User: The target is an addiction module toxin of the HicA family: MSSRLPRVSATEVIKVLEKIGFALSRQSGSHKIYKNAEGRRVTMPYHGNTILKLKTFKSILSDAGLTIEEFIELLKSS

The starting antibody Fv, numbered sequentially along each chain, is: VH: QVQLVQSGAEVKKPGASVKVSCKAFGYDFLDYGIHWVRQAPGQGLEWVGWIFPFIGRTNYAQKFQGRVTMTRDTSISTAYMELSRLRSDDTAVYYCARSKNVLYGADIWGQGTMVTVSS VL: DIQMTQSPSSVSASVGDRVTIACRASESVENSLNWYQQRPGKAPQLLIYAASNLQSGVPSRFSGSGSGTDFTLTINSLQPEDFATYYCQQNLQFPLTFGGGTKLEIK

Co-folded model of the target and the binder:
């Protein structure tokens, strides 16, 4: 069910992104831009410990090319 | 003790397929990406593709798209590269190599697998 | 694709010499540049990652420098075991690409 998305911080999402090859490319104001070798680009809010809004989290997963299931597996391996 | 051990040499005819295995020892197979790199006799290194074993995510060099498949079996810490519709210019040593992620260099390499394609 | 060009294609030098090897990218790879050593009949070994970081266990006589498009591998005080072929590789974006190699022969 889509209402069962994990509630995660920017810091937690960044750790997952780094596992799959994203690195910080640029920092602009309150946002960080992460890129990977595939050319995918993810815009991340700068507030590390704040829980991401669900719409923002879904957008990040889509931009990173991750399913919810893949993200959950990667998060738990941390 | 960290190592990658590859399957043995193969001799194939044009049009056949080959599947090379790469078994990981001494580290958490799920934490590292696996690159496949080949080297034709007397030639330089050529990147074939990459797989991240935890989720099975792959990326292939354009020239191999449609002919290469990279897979893994996480229960036995083994990565595979299958190359189909072989031709004589696919003759090479095929290496697997690990990296922490695609942004790091490959710090551990397998011993290489010679694949010979001849009529 | 990002093309990587190495020069020279081969070099002959004496033990104790300082050797430099150049690598040029067709477009900026920032600092995403690795150097590998390949001894005859062996798999490549990582020497330098991220342009200038020495891999663990690599002798300090090896160093890397550069950023953007122009990179250099330097071997100070060449040793007999340094007889090998050296490759640069960009890993900024797929496909990952190698230079053509530089064969170092020791007199």
């Amino acid at each position: 069910m889509s209402s069962r998305l994990p509630r995660v911080s920017a810091t937690e999402v960044i750790k997952v992104l780094e596992k799959i090859g994203f690195a910080l490319s640029r920092q602009s104001g309150s946002h960080k831009i992460y890129k990977n070798a595939e050319g995918r680009r993810v815009t991340m809010p700068y507030h590390g410990n704040t829980i991401l809004k669900l719409k923002t989290f879904k957008s990040i997963l889509s931009d990173a090319g991750l399913t919810i299931e893949e993200f959950i597996e990667l998060l738990k391996s941390s | 003790q960290v190592q990658l051990v590859q399957s043995g040499a193969e001799v194939k005819k044009p049009g056949a397929s080959v599947k090379v295995s790469c078994k990981a020892f001494g580290y958490d197979f799920l934490d590292y990406g696996i690159h496949w790199v080949r080297q034709a006799p007397g030639q330089g290194l050529e990147w074939v593709g990459w797989i991240f074993p935890f989720i099975g995510r792959t990326n292939y060099a354009q020239k191999f798209q449609g002919r290469v498949t990279m897979t893994r079996d996480t229960s036995i810490s083994t990565a595979y590269m299958e190359l189909s519709r072989l031709r004589s210019d696919d003759t090479a040593v095929y290496y697997c190599a690990r990296s922490k992620n695609v942004l790091y260099g490959a710090d551990i390499w397998g011993q290489g697998t010679m694949v010979t394609v001849s009529s | 694709d990002i093309q990587m060009t190495q020069s020279p294609s081969s070099v002959s030098a004496s033990v104790g010499d300082r050797v430099t090897i150049a690598c040029r990218a067709s477009e900026s790879v920032e600092n995403s540049l690795n150097w590998y050593q390949q001894r005859p009949g062996k798999a490549p070994q990582l020497l330098i990652y991220a342009a200038s970081n020495l891999q663990s266990g690599v002798p300090s006589r090896f160093s890397g420098s550069g950023s953007g498009t122009d990179f250099t591998l330097t071997i100070n005080s060449l040793q007999p075991e340094d007889f090998a072929t050296y490759y640069c590789q960009q890993n900024l974006q797929f496909p990952l690409t190698f230079g053509g190699g530089t064969k170092l022969e020791i007199k």

Advisor: Every structure and binding outcome here is a computed prediction, not a measurement.

User: With H: and L: marking the binder's heavy and light chains, and target residues unprefixed, is the H:F54I version a better binder than the start?

Advisor: Yes, it is predicted to be far better, and becomes the current lead. In CDR-H2, phenylalanine rests against E73, L74 and S77, which the smaller isoleucine only grazes. Meanwhile H:R57 trades its E38 salt bridge and A64 backbone hydrogen bond for a bridge to E70, moving away from positively charged R40. That rearrangement may contribute to the gain.

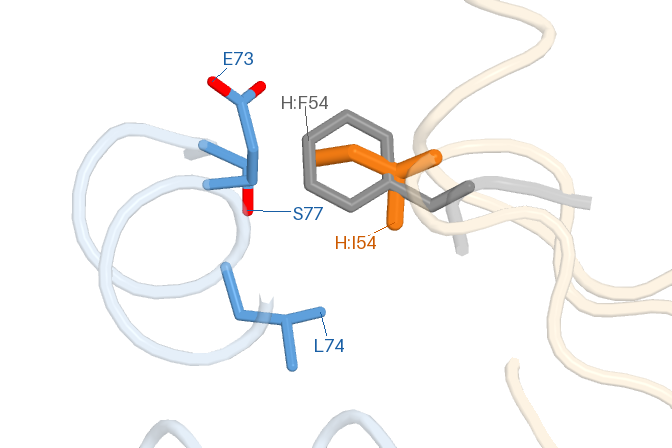
H:F54I beside E73, L74 and S77, with the old side chain gray, the new one orange and target residues blue. Dashes in these pictures mark polar contacts in a single prediction; the discussion ignores those that don't recur across predictions.

User: Is the H:V102I variant a poorer binder than the current lead?

Advisor: Yes, it is modelled as poorer. This CDR-H3 valine brushes A37, and isoleucine adds only a glancing contact with G21. In this pose, the extra carbon seems to find little useful packing.

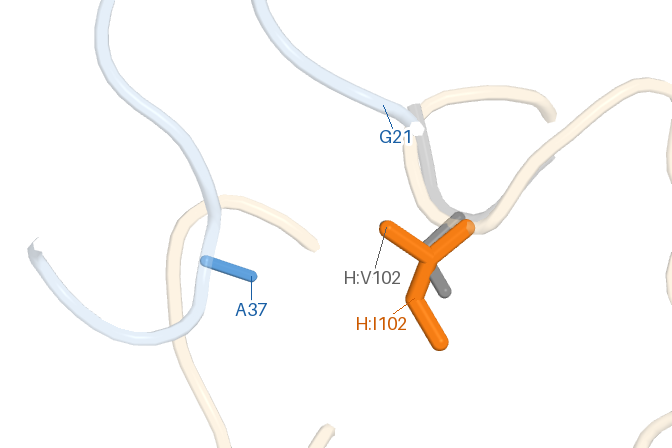
H:V102I near target G21 and A37.

User: True or false: the H:R57Y variant binds less tightly than the current lead.

Advisor: True, predicted binding is far weaker. The CDR-H2 arginine bridges to E70 and hydrogen-bonds to the G65 backbone. The variant cannot be placed reliably, but a neutral tyrosine cannot form that salt bridge, which is a plausible cost.

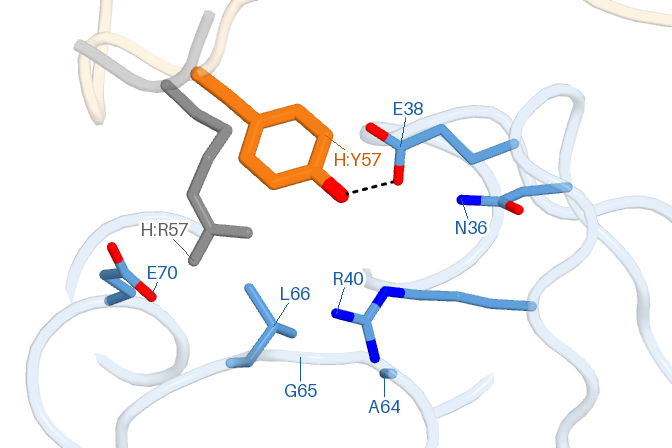
H:R57Y with target E38, R40, G65 and E70.

User: Does the variant with H:I55L and L:L92D hold on more tightly?

Advisor: Seemingly not; its modelled grip loosens greatly. H:I55 in CDR-H2 lies against E70 and L74, while L:L92 in CDR-L3 skims A37. One replacement moves a side-chain branch and the other adds negative charge, but the resulting pose is too uncertain to explain the loss.

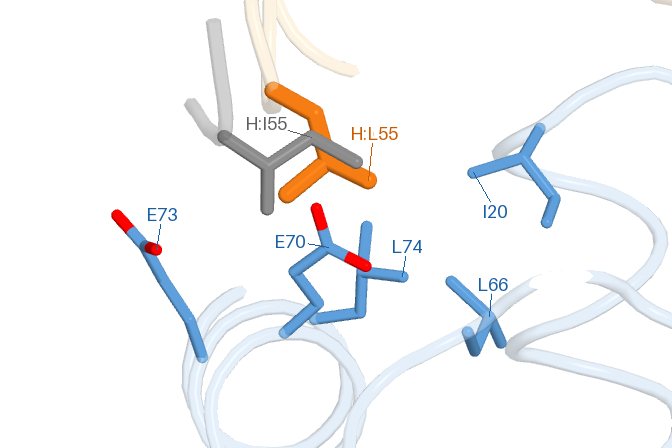
H:I55L with target I20, E70 and L74.

User: Are H:K100Y and L:Q93L together likely to strengthen binding?

Advisor: No, they are predicted to be about neutral, so neither is kept. Tyrosine at H:100 in CDR-H3 stays at the fringe of K19, as lysine does. Leucine at L:93 in CDR-L3 sits more snugly on A37 than glutamine, without a net benefit for the pair.

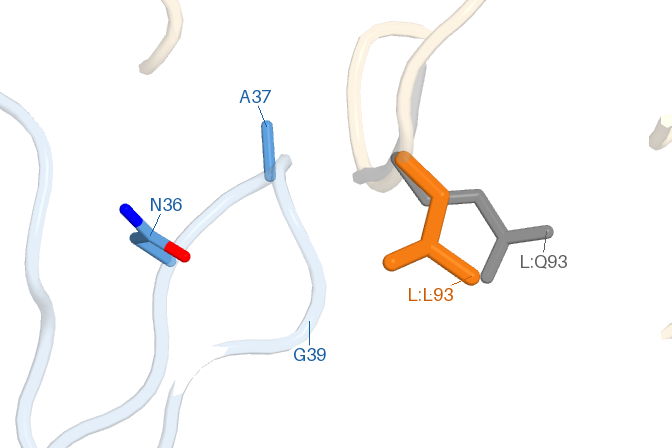
L:Q93L beside target N36, A37 and G39.

User: Would H:L103V help or hurt the interaction?

Advisor: Hurt, according to the prediction. This CDR-H3 leucine covers G21 and A23, whereas valine reaches only G21. Such small target residues offer little protruding surface, so the binder probably needs the longer side chain to meet both.

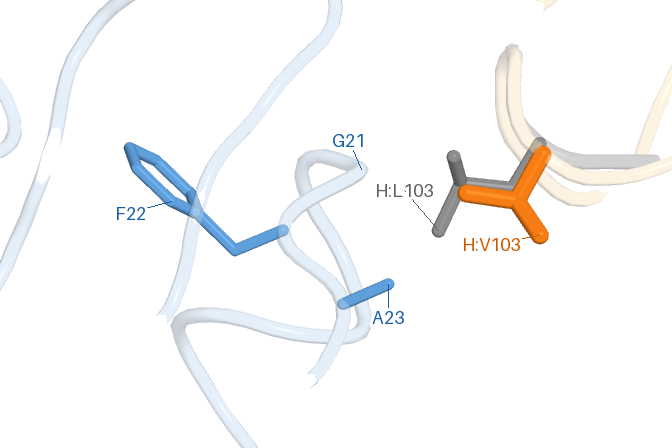
H:L103V beside target G21, F22 and A23.

User: Is the version with H:F52L and L:Q93I a better binder than the current lead?

Advisor: Yes, it is computed to be better, and both replacements join H:F54I. In CDR-H2, H:F52 contacts K19, I20 and L74, while leucine keeps only I20. Isoleucine at L:93 turns a faint contact with A37 into nonpolar packing. H:R57 also leaves E70 and returns to E38 and the A64 backbone, near R40. This step does not separate the two replacements' contributions.

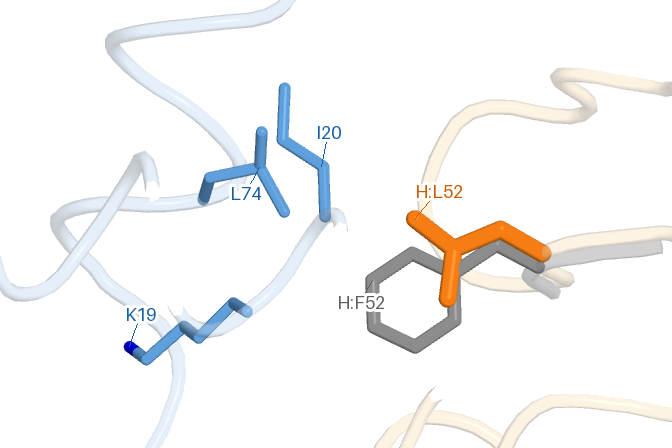
H:F52L with target K19, I20 and L74.

User: Is the variant with H:D31Q and H:I54K a poorer binder?

Advisor: Yes, it is expected to be poorer. Glutamine at H:31 in CDR-H1 settles against S78, which aspartate hardly reaches. Lysine at H:54 retains the packing on E73 and L74 and adds a hydrogen bond to the K76 backbone, but brings its positive charge near K19. That repulsion may outweigh the added contacts.

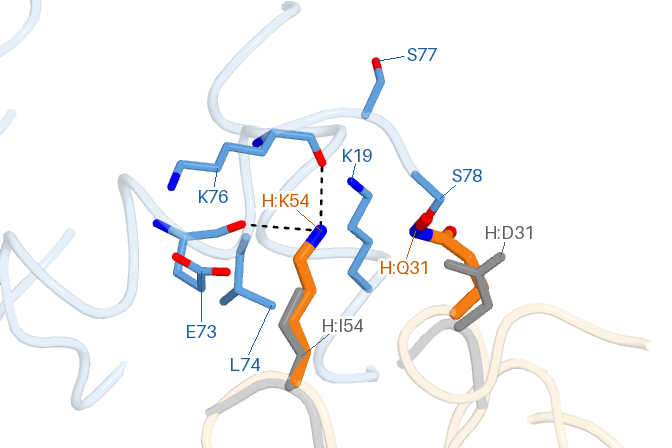
H:I54K and H:D31Q with target K19, E73, L74, K76 and S78.

User: True or false: the variant with L:L92D and L:I93L binds less tightly.

Advisor: True, as modelled. Aspartate at L:92 extends leucine's light contact with A37 to K35 and N36 without forming a salt bridge. Leucine at L:93 loses isoleucine's close fit on A37, merely skimming A37, E38 and G39. Elsewhere H:R57 switches to E70, H:N59 hydrogen-bonds to E38 and H:V102 meets G21, apparently too little compensation.

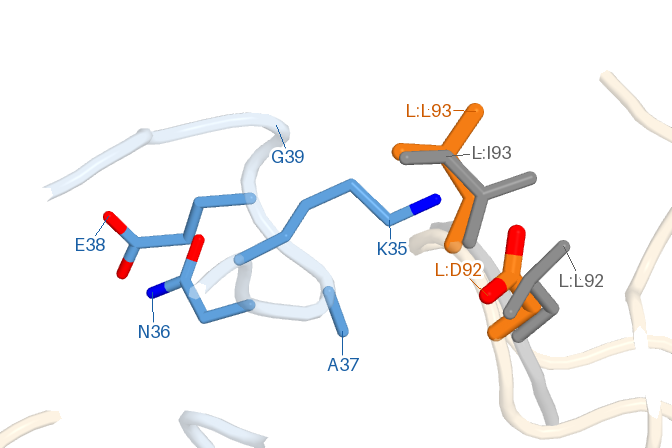
L:I93L and L:L92D along target K35 through G39.

User: Does the variant with H:I54D and H:I55L hold on more tightly?

Advisor: Seemingly not; its predicted grip is far looser. Leucine at H:55 preserves contact with E70 and L74. Aspartate at H:54 keeps L74, bridges to K19 and hydrogen-bonds to S77, but puts negative charge beside E73, where isoleucine packs. H:R57 again moves to E70. With K19 and E73 both nearby, either charge at H:54 meets a like charge, which may favor a neutral side chain.

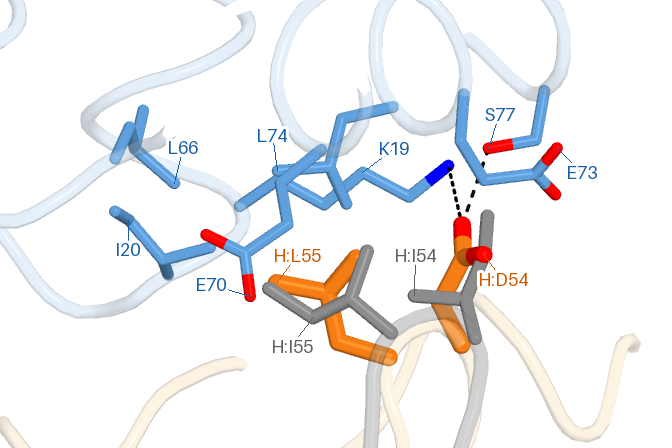
H:I55L and H:I54D with target K19, E70, E73, L74 and S77.

User: Are H:N101E and L:L92F likely to strengthen binding?

Advisor: No, they are predicted to weaken it. H:N101 in CDR-H3 hydrogen-bonds to the E18 backbone and rests on G21; glutamate only brushes E18 and K19. Phenylalanine at L:92 remains peripheral, near N36 and A37, and H:N59 loses its packing on E38. Giving up the amide, a hydrogen-bond donor, is a plausible cause.

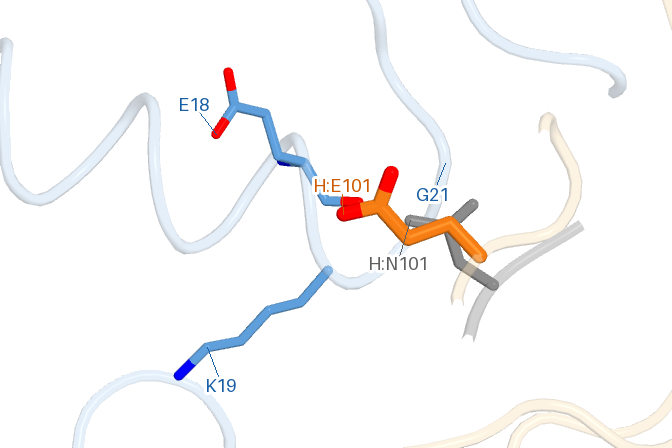
H:N101E near target E18, K19 and G21.

User: Would H:I55L with L:F94P help or hurt?

Advisor: Hurt, and greatly, in the prediction. Proline at L:94 in CDR-L3 still lies against A37 and E38, but phenylalanine's backbone hydrogen bond to A37 disappears, perhaps because proline lacks a backbone NH and constrains the loop. The binder shifts, with H:55 exchanging L74 for I20 while keeping E70. Hydrogen bonds to the A64 and E18 backbones go, although L:E30 gains a salt bridge to K35.

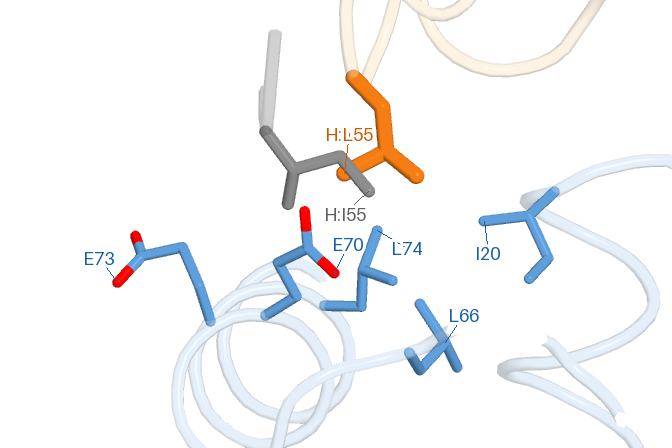
H:I55L among target I20, L66, E70 and L74.

User: Is the version with H:I55R and H:N101Q a better binder than the current lead?

Advisor: No, it is computed to be far poorer. A long, charged arginine replaces the isoleucine packed against E70 and L74, and glutamine lengthens the side chain that meets G21 and the E18 backbone. Either could spoil the fit, but no dependable pose emerges to show how.

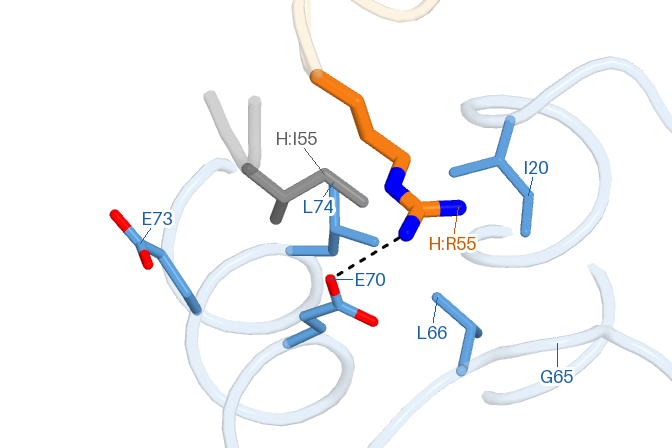
H:I55R with target I20, E70, E73 and L74.

User: Is the variant with H:I55L and H:V102I a poorer binder?

Advisor: No, it is predicted to be better, and becomes the current lead. The pose shifts, and H:55 again trades L74 for I20 while keeping E70. Where valine grazes G21 and A37, H:I102 nestles against K35, N36 and A37. H:W50 gains packing on E38, H:N101 reaches A23 and L:E30 bridges to K35, while the A64 and E18 hydrogen bonds are lost.

H:V102I alone hurts in an earlier lead, and H:I55L appears in several losing pairs, so their value seems to depend on their surroundings. The shift may give the larger H:102 side chain a surface to fit.

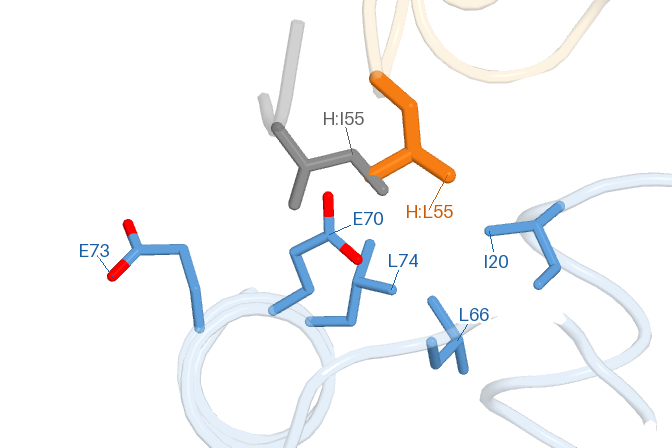
H:I55L beside target I20, E70 and L74.

User: True or false: the L:N91G variant binds less tightly.

Advisor: False; computed binding is roughly equal, and the current lead stays. Both asparagine and glycine at this CDR-L3 position make only marginal contact with A37, so the side chain appears to contribute little.

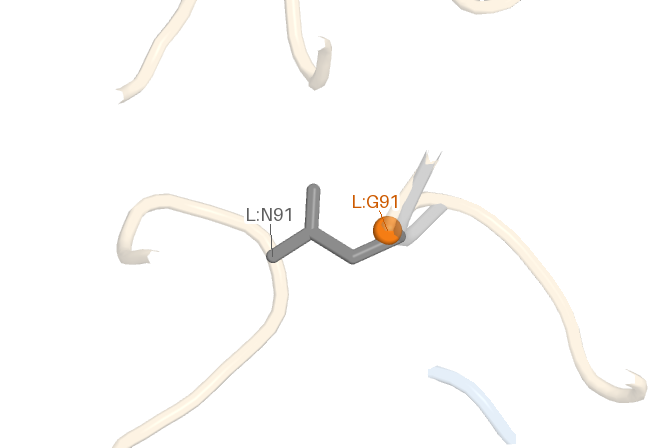
L:N91G, with no target residue close enough to be drawn.

User: Does the L:E30W variant hold on more tightly?

Advisor: Seemingly not; its modelled grip loosens. The CDR-L1 glutamate pairs with K35, whereas tryptophan leans on S25. A large ring against a small polar residue is probably a poor exchange for that salt bridge.

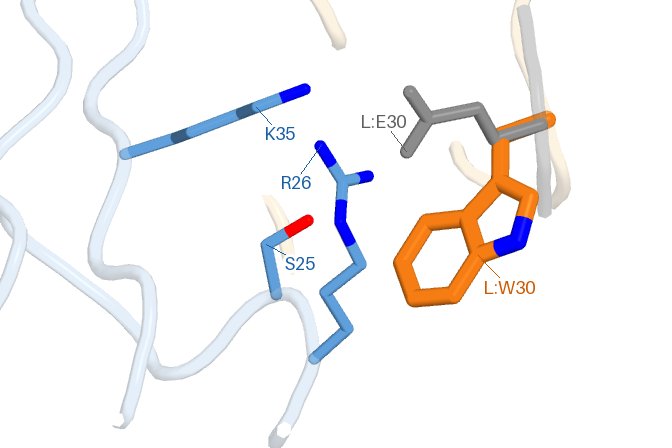
L:E30W with target S25, R26 and K35.

User: Are H:R57G and L:F94Y likely to strengthen binding?

Advisor: No, they are expected to weaken it greatly. Glycine removes the side chain that bridges to E38 and hydrogen-bonds to the G65 backbone. Tyrosine adds a hydroxyl to the ring lying on A37 and E38. The variant's placement is uncertain, but losing arginine is the likelier cause, given the result for H:R57Y.

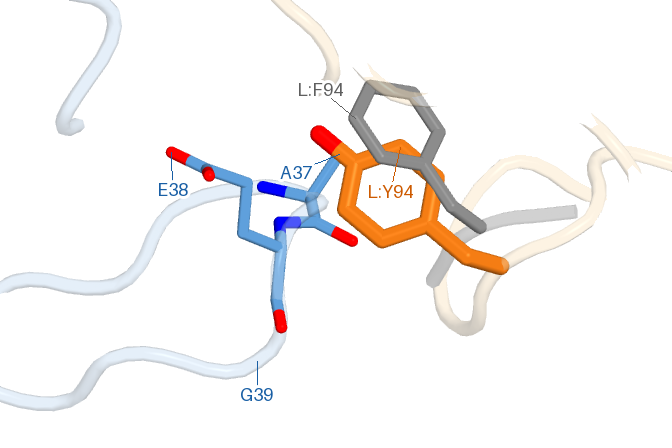
L:F94Y near target A37, E38 and G39, with the variant laid onto the earlier design's pose.

User: Which design ranks best overall?

Advisor: The one carrying H:F52L, H:F54I, H:I55L, H:V102I and L:Q93I. It has a confidently modelled interface and is predicted to bind far better than the start: VH: QVQLVQSGAEVKKPGASVKVSCKAFGYDFLDYGIHWVRQAPGQGLEWVGWILPILGRTNYAQKFQGRVTMTRDTSISTAYMELSRLRSDDTAVYYCARSKNILYGADIWGQGTMVTVSS VL: DIQMTQSPSSVSASVGDRVTIACRASESVENSLNWYQQRPGKAPQLLIYAASNLQSGVPSRFSGSGSGTDFTLTINSLQPEDFATYYCQQNLIFPLTFGGGTKLEIK

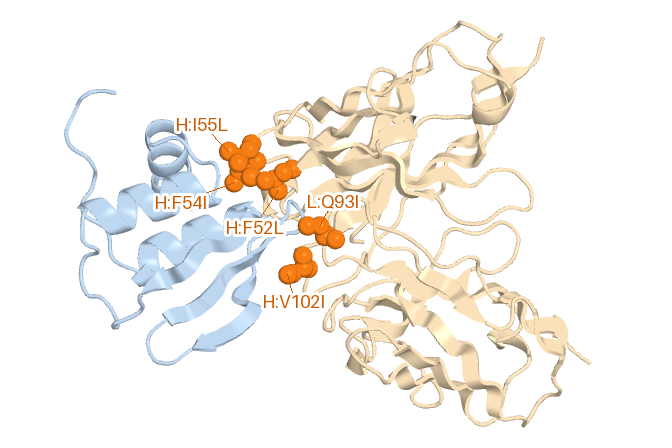
The whole final complex, with the target pale blue, the binder pale orange and side chains that differ from the start as orange spheres.

User: What does this target want from a binder?

Advisor: The predictions favor medium-sized aliphatic side chains at H:52, H:54 and H:55, against the helical surface of K19, I20, E70 and L74. Isoleucine at H:54 has the clearest support, since the other gains come in pairs. In CDR-H3, they favor asparagine at H:101 and leucine at H:103 over G21 and A23, and isoleucine at H:102 against K35 through A37 when H:L55 accompanies it.

Around that packing, they favor arginine at H:57 for E38 or E70, glutamate at L:30 for K35, and phenylalanine at L:94 with its backbone hydrogen bond to A37. They disfavor removing either salt-bridging side chain or shortening H:103. On the less direct evidence of paired replacements, they also argue against charge at H:54 or H:55, aspartate at L:92 and proline at L:94.